# Stepwise design of a minibinder against a DUF309 domain-containing protein

The site on this DUF309 domain-containing protein posed a problem of mixed chemistry. Its largely helical surface placed aromatic and aliphatic side chains beside amides and charges, so a binder had to cover nonpolar patches without stranding polar groups. All structures and binding outcomes described here were computed, not measured.

Target sequence: MVSDLVDPSEYESLYLAGIQKFNECDYYESHEVWEELWTEYRGPSRKFYQGLIQAAVALYHFGNGNIRGARKLHGSVHGYLEPYGAYYLGLHLNQFLDAFDECLKEVAASTEDFPKIDLDPETLPEIHLDPPPPTTSSAANE

Starting binder, 87 residues: MSEEIKKAFEEIKKEVETGEFGPYIKGLFSVVEKLFKGELTKKEALKAYDKVDSNDEQDDEDYEKPPKGQLPMIDKINILFKNIMQQ

The two are predicted to dock like this:
Amino acid sequence: MVSDLVDPSEYESLYLAGIQKFNECDYYESHEVWEELWTEYRGPSRKFYQGLIQAAVALYHFGNGNIRGARKLHGSVHGYLEPYGAYYLGLHLNQFLDAFDECLKEVAASTEDFPKIDLDPETLPEIHLDPPPPTTSSAANE
Amino acid sequence: MSEEIKKAFEEIKKEVETGEFGPYIKGLFSVVEKLFKGELTKKEALKAYDKVDSNDEQDDEDYEKPPKGQLPMIDKINILFKNIMQQ
Repeated sequence: MVSDLVDPSEYESLYLAGIQKFNECDYYESHEVWEELWTEYRGPSRKFYQGLIQAAVALYHFGNGNIRGARKLHGSVHGYLEPYGAYYLGLHLNQFLDAFDECLKEVAASTEDFPKIDLDPETLPEIHLDPPPPTTSSAANE
Repeated sequence: MSEEIKKAFEEIKKEVETGEFGPYIKGLFSVVEKLFKGELTKKEALKAYDKVDSNDEQDDEDYEKPPKGQLPMIDKINILFKNIMQQ
């Protein structure tokens, strides 16, 4: 028996593709890919995927200078993801949310209507699944 | 009102009118349009804009995919609103 970690062969392909776009800082495409997955998904992970979509959208708004949009979604992301606990579908959520909050800390603390806050690319969160996605074998010996 | 703001207003108005946007986008733009036309004060516009924004929580069992183009339109309307407010 493997430990309590997920089986990496069970990662949805669109989950992985959205993560790739997210780590490339392509938040528009990341949210589009995850929305495709989420639209057809009927299982218990539905709000988990929605929380990741909202995280990408918050960073999209932040990068475009829409601080009000980023601020609104920062709270929403916590609402969707916190119920999934510290670890879900290979993602250490406590680490992800800590990085997300650090990136958005000035946004979250702001009360001005149109604050002047620039996104610092060095603080952007990344998603690295544990266990990592499998490396596919292209050939069978028998 | 600057020529840049007037051009942005007319461009966004056309996009909102010709797009297949729902009540959220149309509500945000309606507030900005009233402010642009002098029908709301800045304080009234902020209150109205925040009210439209607070009504966007429909993420339950009946969630529908947002209209195509909604994400960039939210940012265009926000930037226009900011620029008018800073006149």

Each step made three replacements in the running best, initially the starting binder, and was judged against it.

## 1. D50Q, D53Q and D75T

Binder D50 and D53 formed salt bridges with target R68 and K72, respectively, while binder D75 hydrogen-bonded to target H61, N64 and N66. Replacing them was expected to hurt greatly. No reliable complex emerged, possibly because three carboxylates serving polar partners disappeared together.

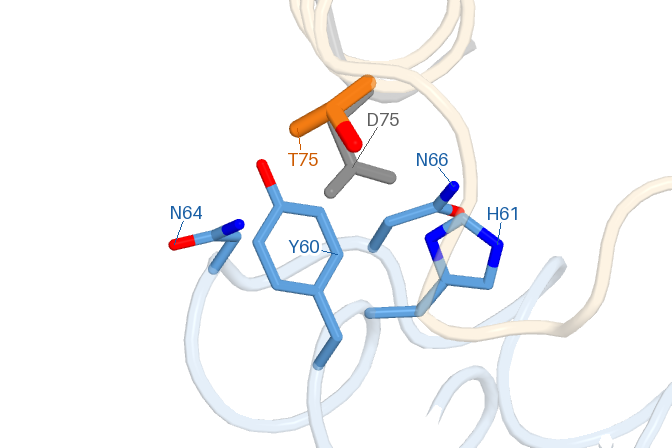
D75T laid onto the earlier pose near target Y60, H61, N64 and N66, with the old side chain gray, the new orange and the target blue. In every panel, a dashed line is a polar contact in that particular model; the text goes by what most predictions agree on, which may be fewer bonds.

## 2. L71Y, P72I and N78D

In binder helix 5, L71 lay against target Y28, H31, V57, Y60 and H61, P72 against target Y28, and N78 hydrogen-bonded to target N66. The variant was a better predicted binder and became the running best.

Binder Y71 covered target I53 and V57 and hydrogen-bonded to target Q54, while I72 took over target Y28, H31 and Y60. Binder D78 kept its hydrogen bond. Sharing the nonpolar surface between two sizeable side chains may have improved the fit.

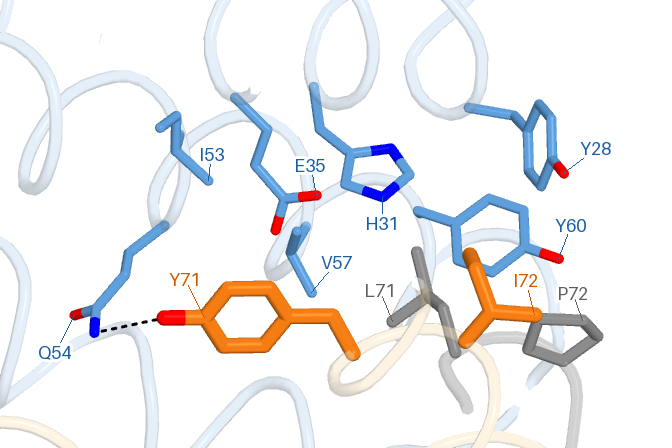
L71Y and P72I with target Y28, H31, E35, I53, Q54, V57 and Y60.

## 3. S54G, D59A and E61K

None of these residues, in binder helices 3 and 4, touched the target consistently. The replacements were expected to help and were carried forward. Binder A59 only grazed target K72, but binder Y63 gained contacts with target Q50 and L73, suggesting an indirect effect on helix placement.

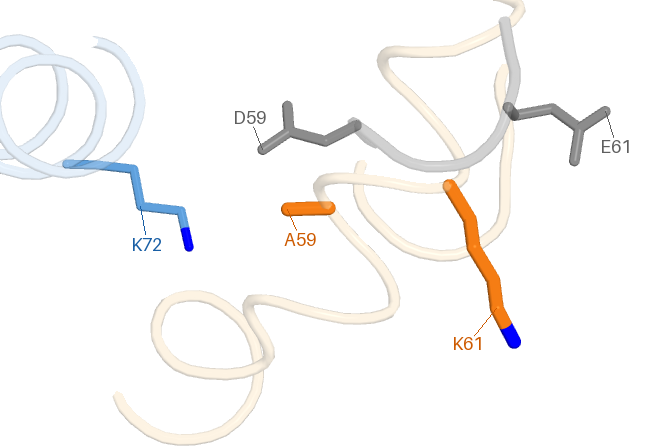
D59A and E61K near target K72, with the old binder laid onto the new pose.

## 4. L46E, E64D and I72L

Binder L46 rested on target D113, E64 engaged target R46 and K47, and I72 covered target Y28, H31 and Y60. The result was a much poorer predicted binder, without a dependable pose. Repulsion from target D113, aspartate's shorter reach and leucine's different branching were all plausible causes.

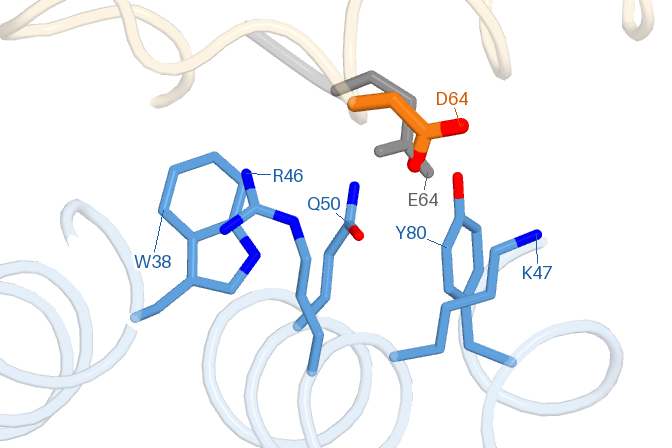
E64D with target W38, R46, K47, Q50 and Y80.

## 5. D60S, F81M and K82E

Binder D60 skimmed target S76 and Y80. Binder F81 and K82 lay on target F114, with K82 also hydrogen-bonding to the target G65 backbone. These changes were expected to hurt badly. Both new helix 5 residues still met target F114, and E82 paired with target K116, but that salt bridge apparently could not offset the other changes, including the lost aromatic ring.

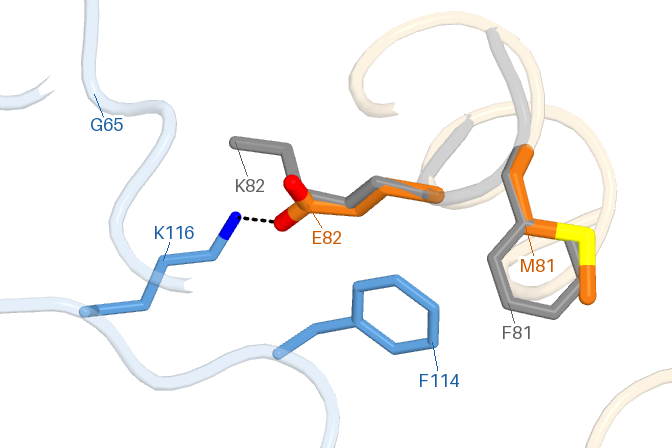
K82E and F81M with target G65, F114 and K116.

## 6. D56Y, P66W and K82Y

Binder D56 paired with target K72, loop residue P66 touched target W38, and K82 met target G65 and F114. Predicted binding was essentially unchanged, and the running best stayed.

Binder Y56 and Y82 lay against target K72 and F114, respectively, while W66 had no lasting contact. Binder Y24 and D53 gained polar interactions with target K72, perhaps compensating for the lost salt bridge.

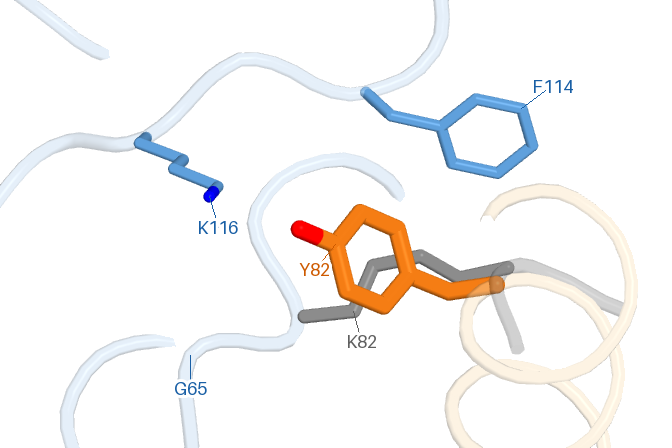
K82Y with target G65, F114 and K116.

## 7. Y63W, Y71M and I74S

Binder Y63 contacted target Q50 and L73, Y71 spanned target I53, Q54, V57 and L73, and I74 brushed target N66. A far poorer predicted binder resulted. Binder W63 made only glancing contacts, and M71 lost target L73 and the hydrogen bond to target Q54. Tyrosine's ring and hydroxyl probably suited both positions better.

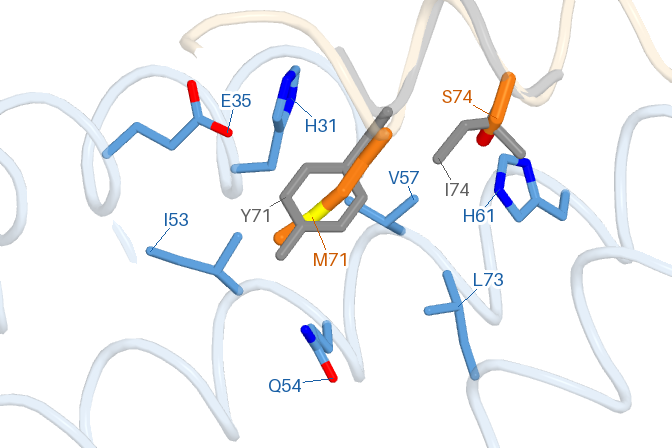
Y71M and I74S with target H31, E35, I53, Q54, V57, H61 and L73.

## 8. D56N, D78R and F81I

The original binder residues engaged target K72, N66 and F114, respectively. This combination was expected to hurt severely and yielded no trustworthy pose. Arginine at binder position 78 may have been poorly accommodated near target R68, although its effect was not isolated.

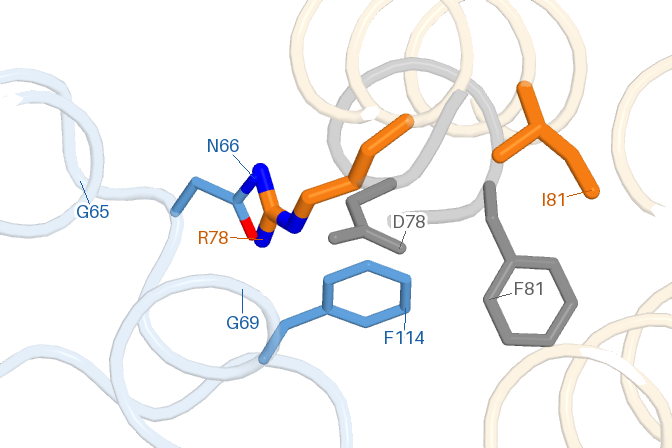
D78R and F81I with target G65, N66, G69 and F114.

## 9. D53N, I74V and Q86W

Binder D53 formed a salt bridge with target R68 and a backbone hydrogen bond with target K72. Binder I74 and Q86 grazed target N66 and F114, respectively. The variant was a poorer predicted binder. Binder W86 settled against target F114 and K116, but N53 kept only the backbone bond, suggesting that the charge mattered more than the added packing.

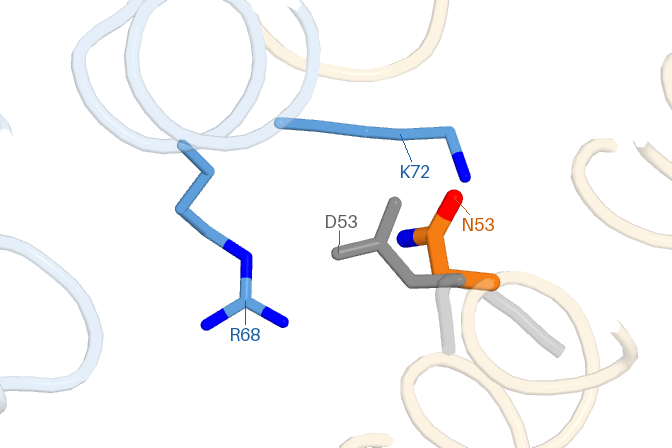
D53N with target R68 and K72.

## 10. Y24H, D56N and D78N

Binder Y24 lightly touched target K72, D56 paired with it, and D78 hydrogen-bonded to target N66. The set was expected to hurt substantially. The two asparagines lost the salt bridge and the hydrogen bond. Because step 6 had tolerated a neutral residue at binder position 56, losing D78 was the likelier cause.

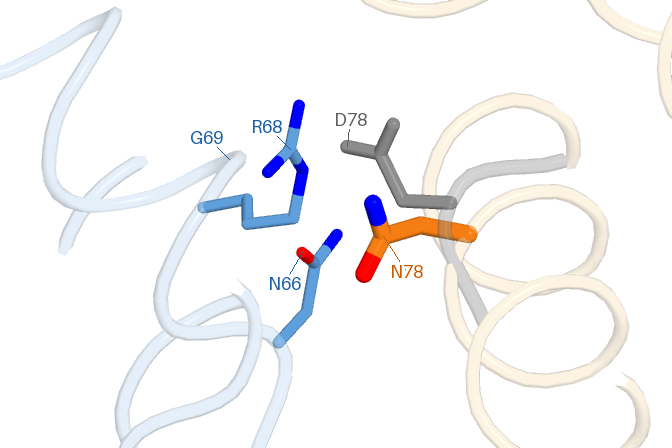
D78N with target N66, R68 and G69.

## 11. I12V, K26L and P66Y

Binder I12 and K26, in helices 1 and 2, had no persistent target contact, while P66 touched target W38. This variant was a better predicted binder and became the running best.

None of the new residues held a target contact. Binder Y24 and D53 gained polar interactions with target K72, and binder Y63 traded target Q50 and L73 for a hydrogen bond to target E35. Similar shifts had brought no benefit in step 6, so contacts alone did not explain the gain.

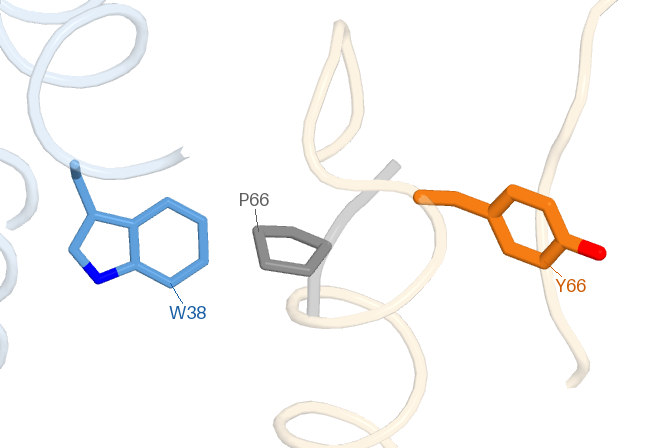
P66Y with target W38.

## 12. L46V, D56T and P67D

Binder L46, D56 and P67 met target D113, K72 and W38, respectively. The replacements were expected to hurt. Binder V46 scarcely reached its partner, and T56 and D67 lost theirs, so thinner coverage was a likely cause.

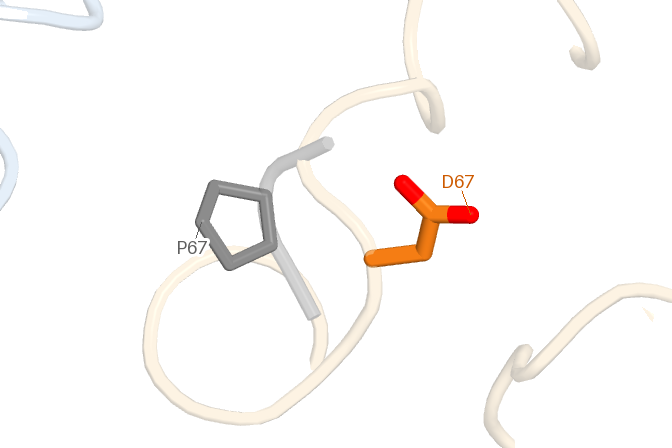
P67D, with the old binder laid onto the new pose and no target residue close enough to draw.

## 13. L46P, P67R and I79V

Binder L46 lay on target D113, P67 on target W38 and I79 on target N66. The outcome was a poorer predicted binder. Although binder R67 reached target W38 and T39, P46 and V79 kept only faint contacts. Proline may also have strained helix 3.

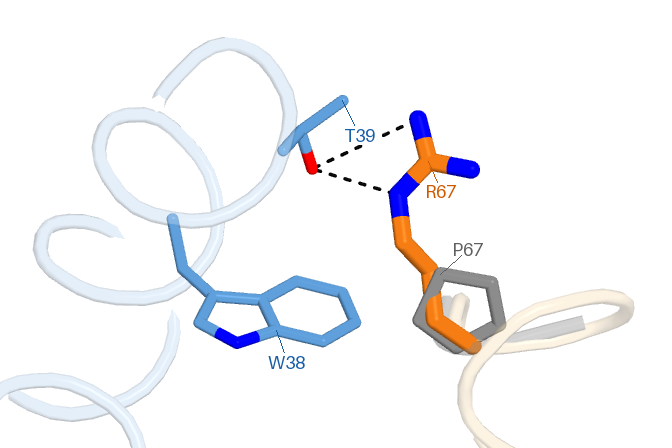
P67R with target W38 and T39.

## 14. L46Y, P67R and D78L

Binder L46 and P67 again started against target D113 and W38, with D78 hydrogen-bonded to target N66. These replacements were expected to hurt considerably. All three extended their packing: Y46 to target F114, R67 to target T39 and L78 to target R68. Leucine, however, could not hydrogen-bond to target N66, again implicating the missing carboxylate.

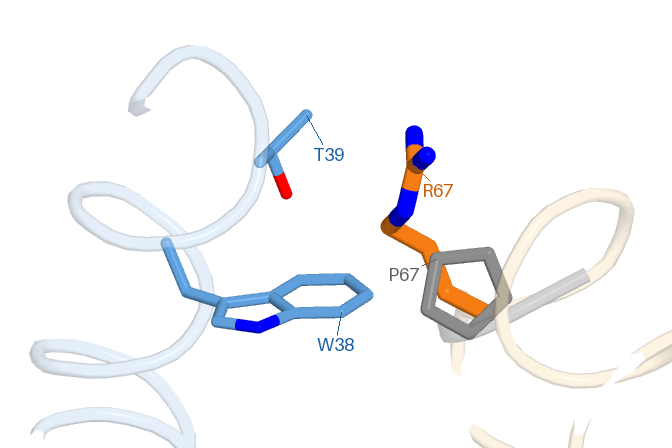
P67R with target W38 and T39.

## 15. Y66P, I72P and D78N

Binder Y66 had no regular partner, I72 covered target Y28, H31 and Y60, and D78 bonded to target N66. Restoring the starting residues gave a much poorer predicted binder. Binder N78 kept the hydrogen bond here, but P72 reached only target Y28. Reduced aromatic coverage and the lost charge may both have contributed.

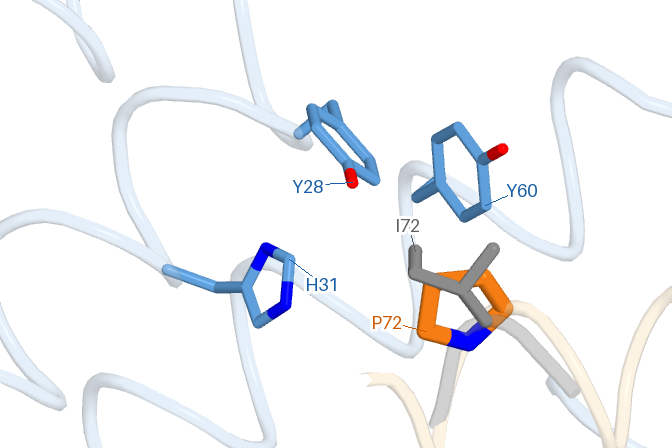
I72P with target Y28, H31 and Y60.

## 16. Y49A, Y63Q and I79H

Binder Y49 brushed target R68, Y63 lay against target E35 and W38 and hydrogen-bonded to E35, and I79 rested on target N66. The changes were expected to hurt markedly. Binder Q63 retained the hydrogen bond but packed only against target W38, while H79 bonded to the target N64 backbone. Polar contacts seemingly could not replace the lost bulk, and two interactions with target K72 also vanished.

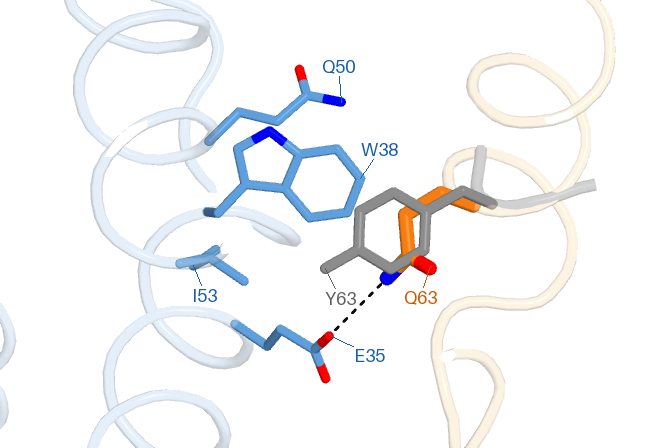
Y63Q with target E35, W38, Q50 and I53.

## 17. D50E, E64D and D75T

Binder D50 paired with target R68, E64 met target R46 and W38, and D75 hydrogen-bonded to target H61, N64 and N66. The variant was a far poorer predicted binder. Both salt bridges survived, but binder D64 lost target W38, and T75 bonded only to target H61. Side-chain reach and the hydrogen-bond network probably mattered alongside charge.

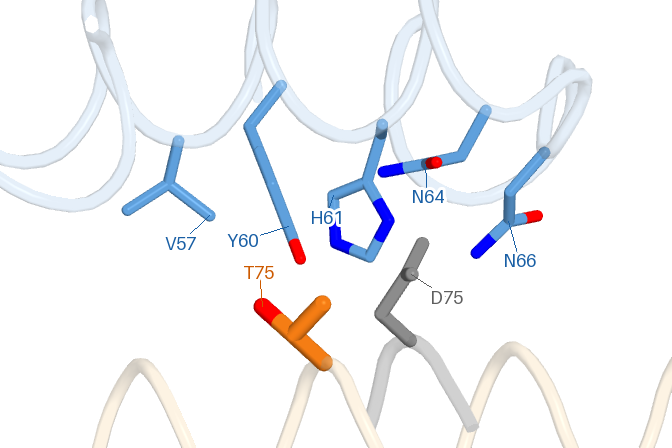
D75T with target V57, Y60, H61, N64 and N66.

## What the predictions favored

The overall best came from step 11 and carried the replacements from steps 2, 3 and 11. It was a far better predicted binder than the start, with a confidently modelled interface.

Best design: MSEEIKKAFEEVKKEVETGEFGPYILGLFSVVEKLFKGELTKKEALKAYDKVDGNDEQADKDYEKYPKGQYIMIDKIDILFKNIMQQ

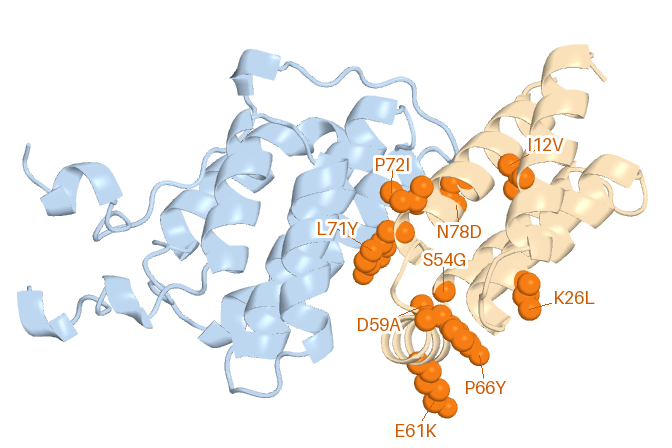
The whole final complex, with the target pale blue, the binder pale orange and side chains differing from the start as orange spheres.

Because replacements came in threes, individual preferences remained inferences. In binder helix 5, the predictions favored tyrosine at 71 against target I53, Q54, V57 and L73, and isoleucine at 72 against target Y28, H31 and Y60. They also favored aspartates at 75 and 78 for the target's H61, N64 and N66 cluster, and phenylalanine at 81 against target F114.

Elsewhere, acidic binder residues at 50, 53 and 64 suited target R68, K72 and R46, binder Y63 and P67 covered target W38, and binder L46 rested on target D113. Binder positions 56 and 82 tolerated tyrosine in one combination. The predictions argued against shortening binder residues 64 or 79, replacing either interface tyrosine at 63 or 71, and giving up the carboxylates at 53, 75 or 78, even for extra packing.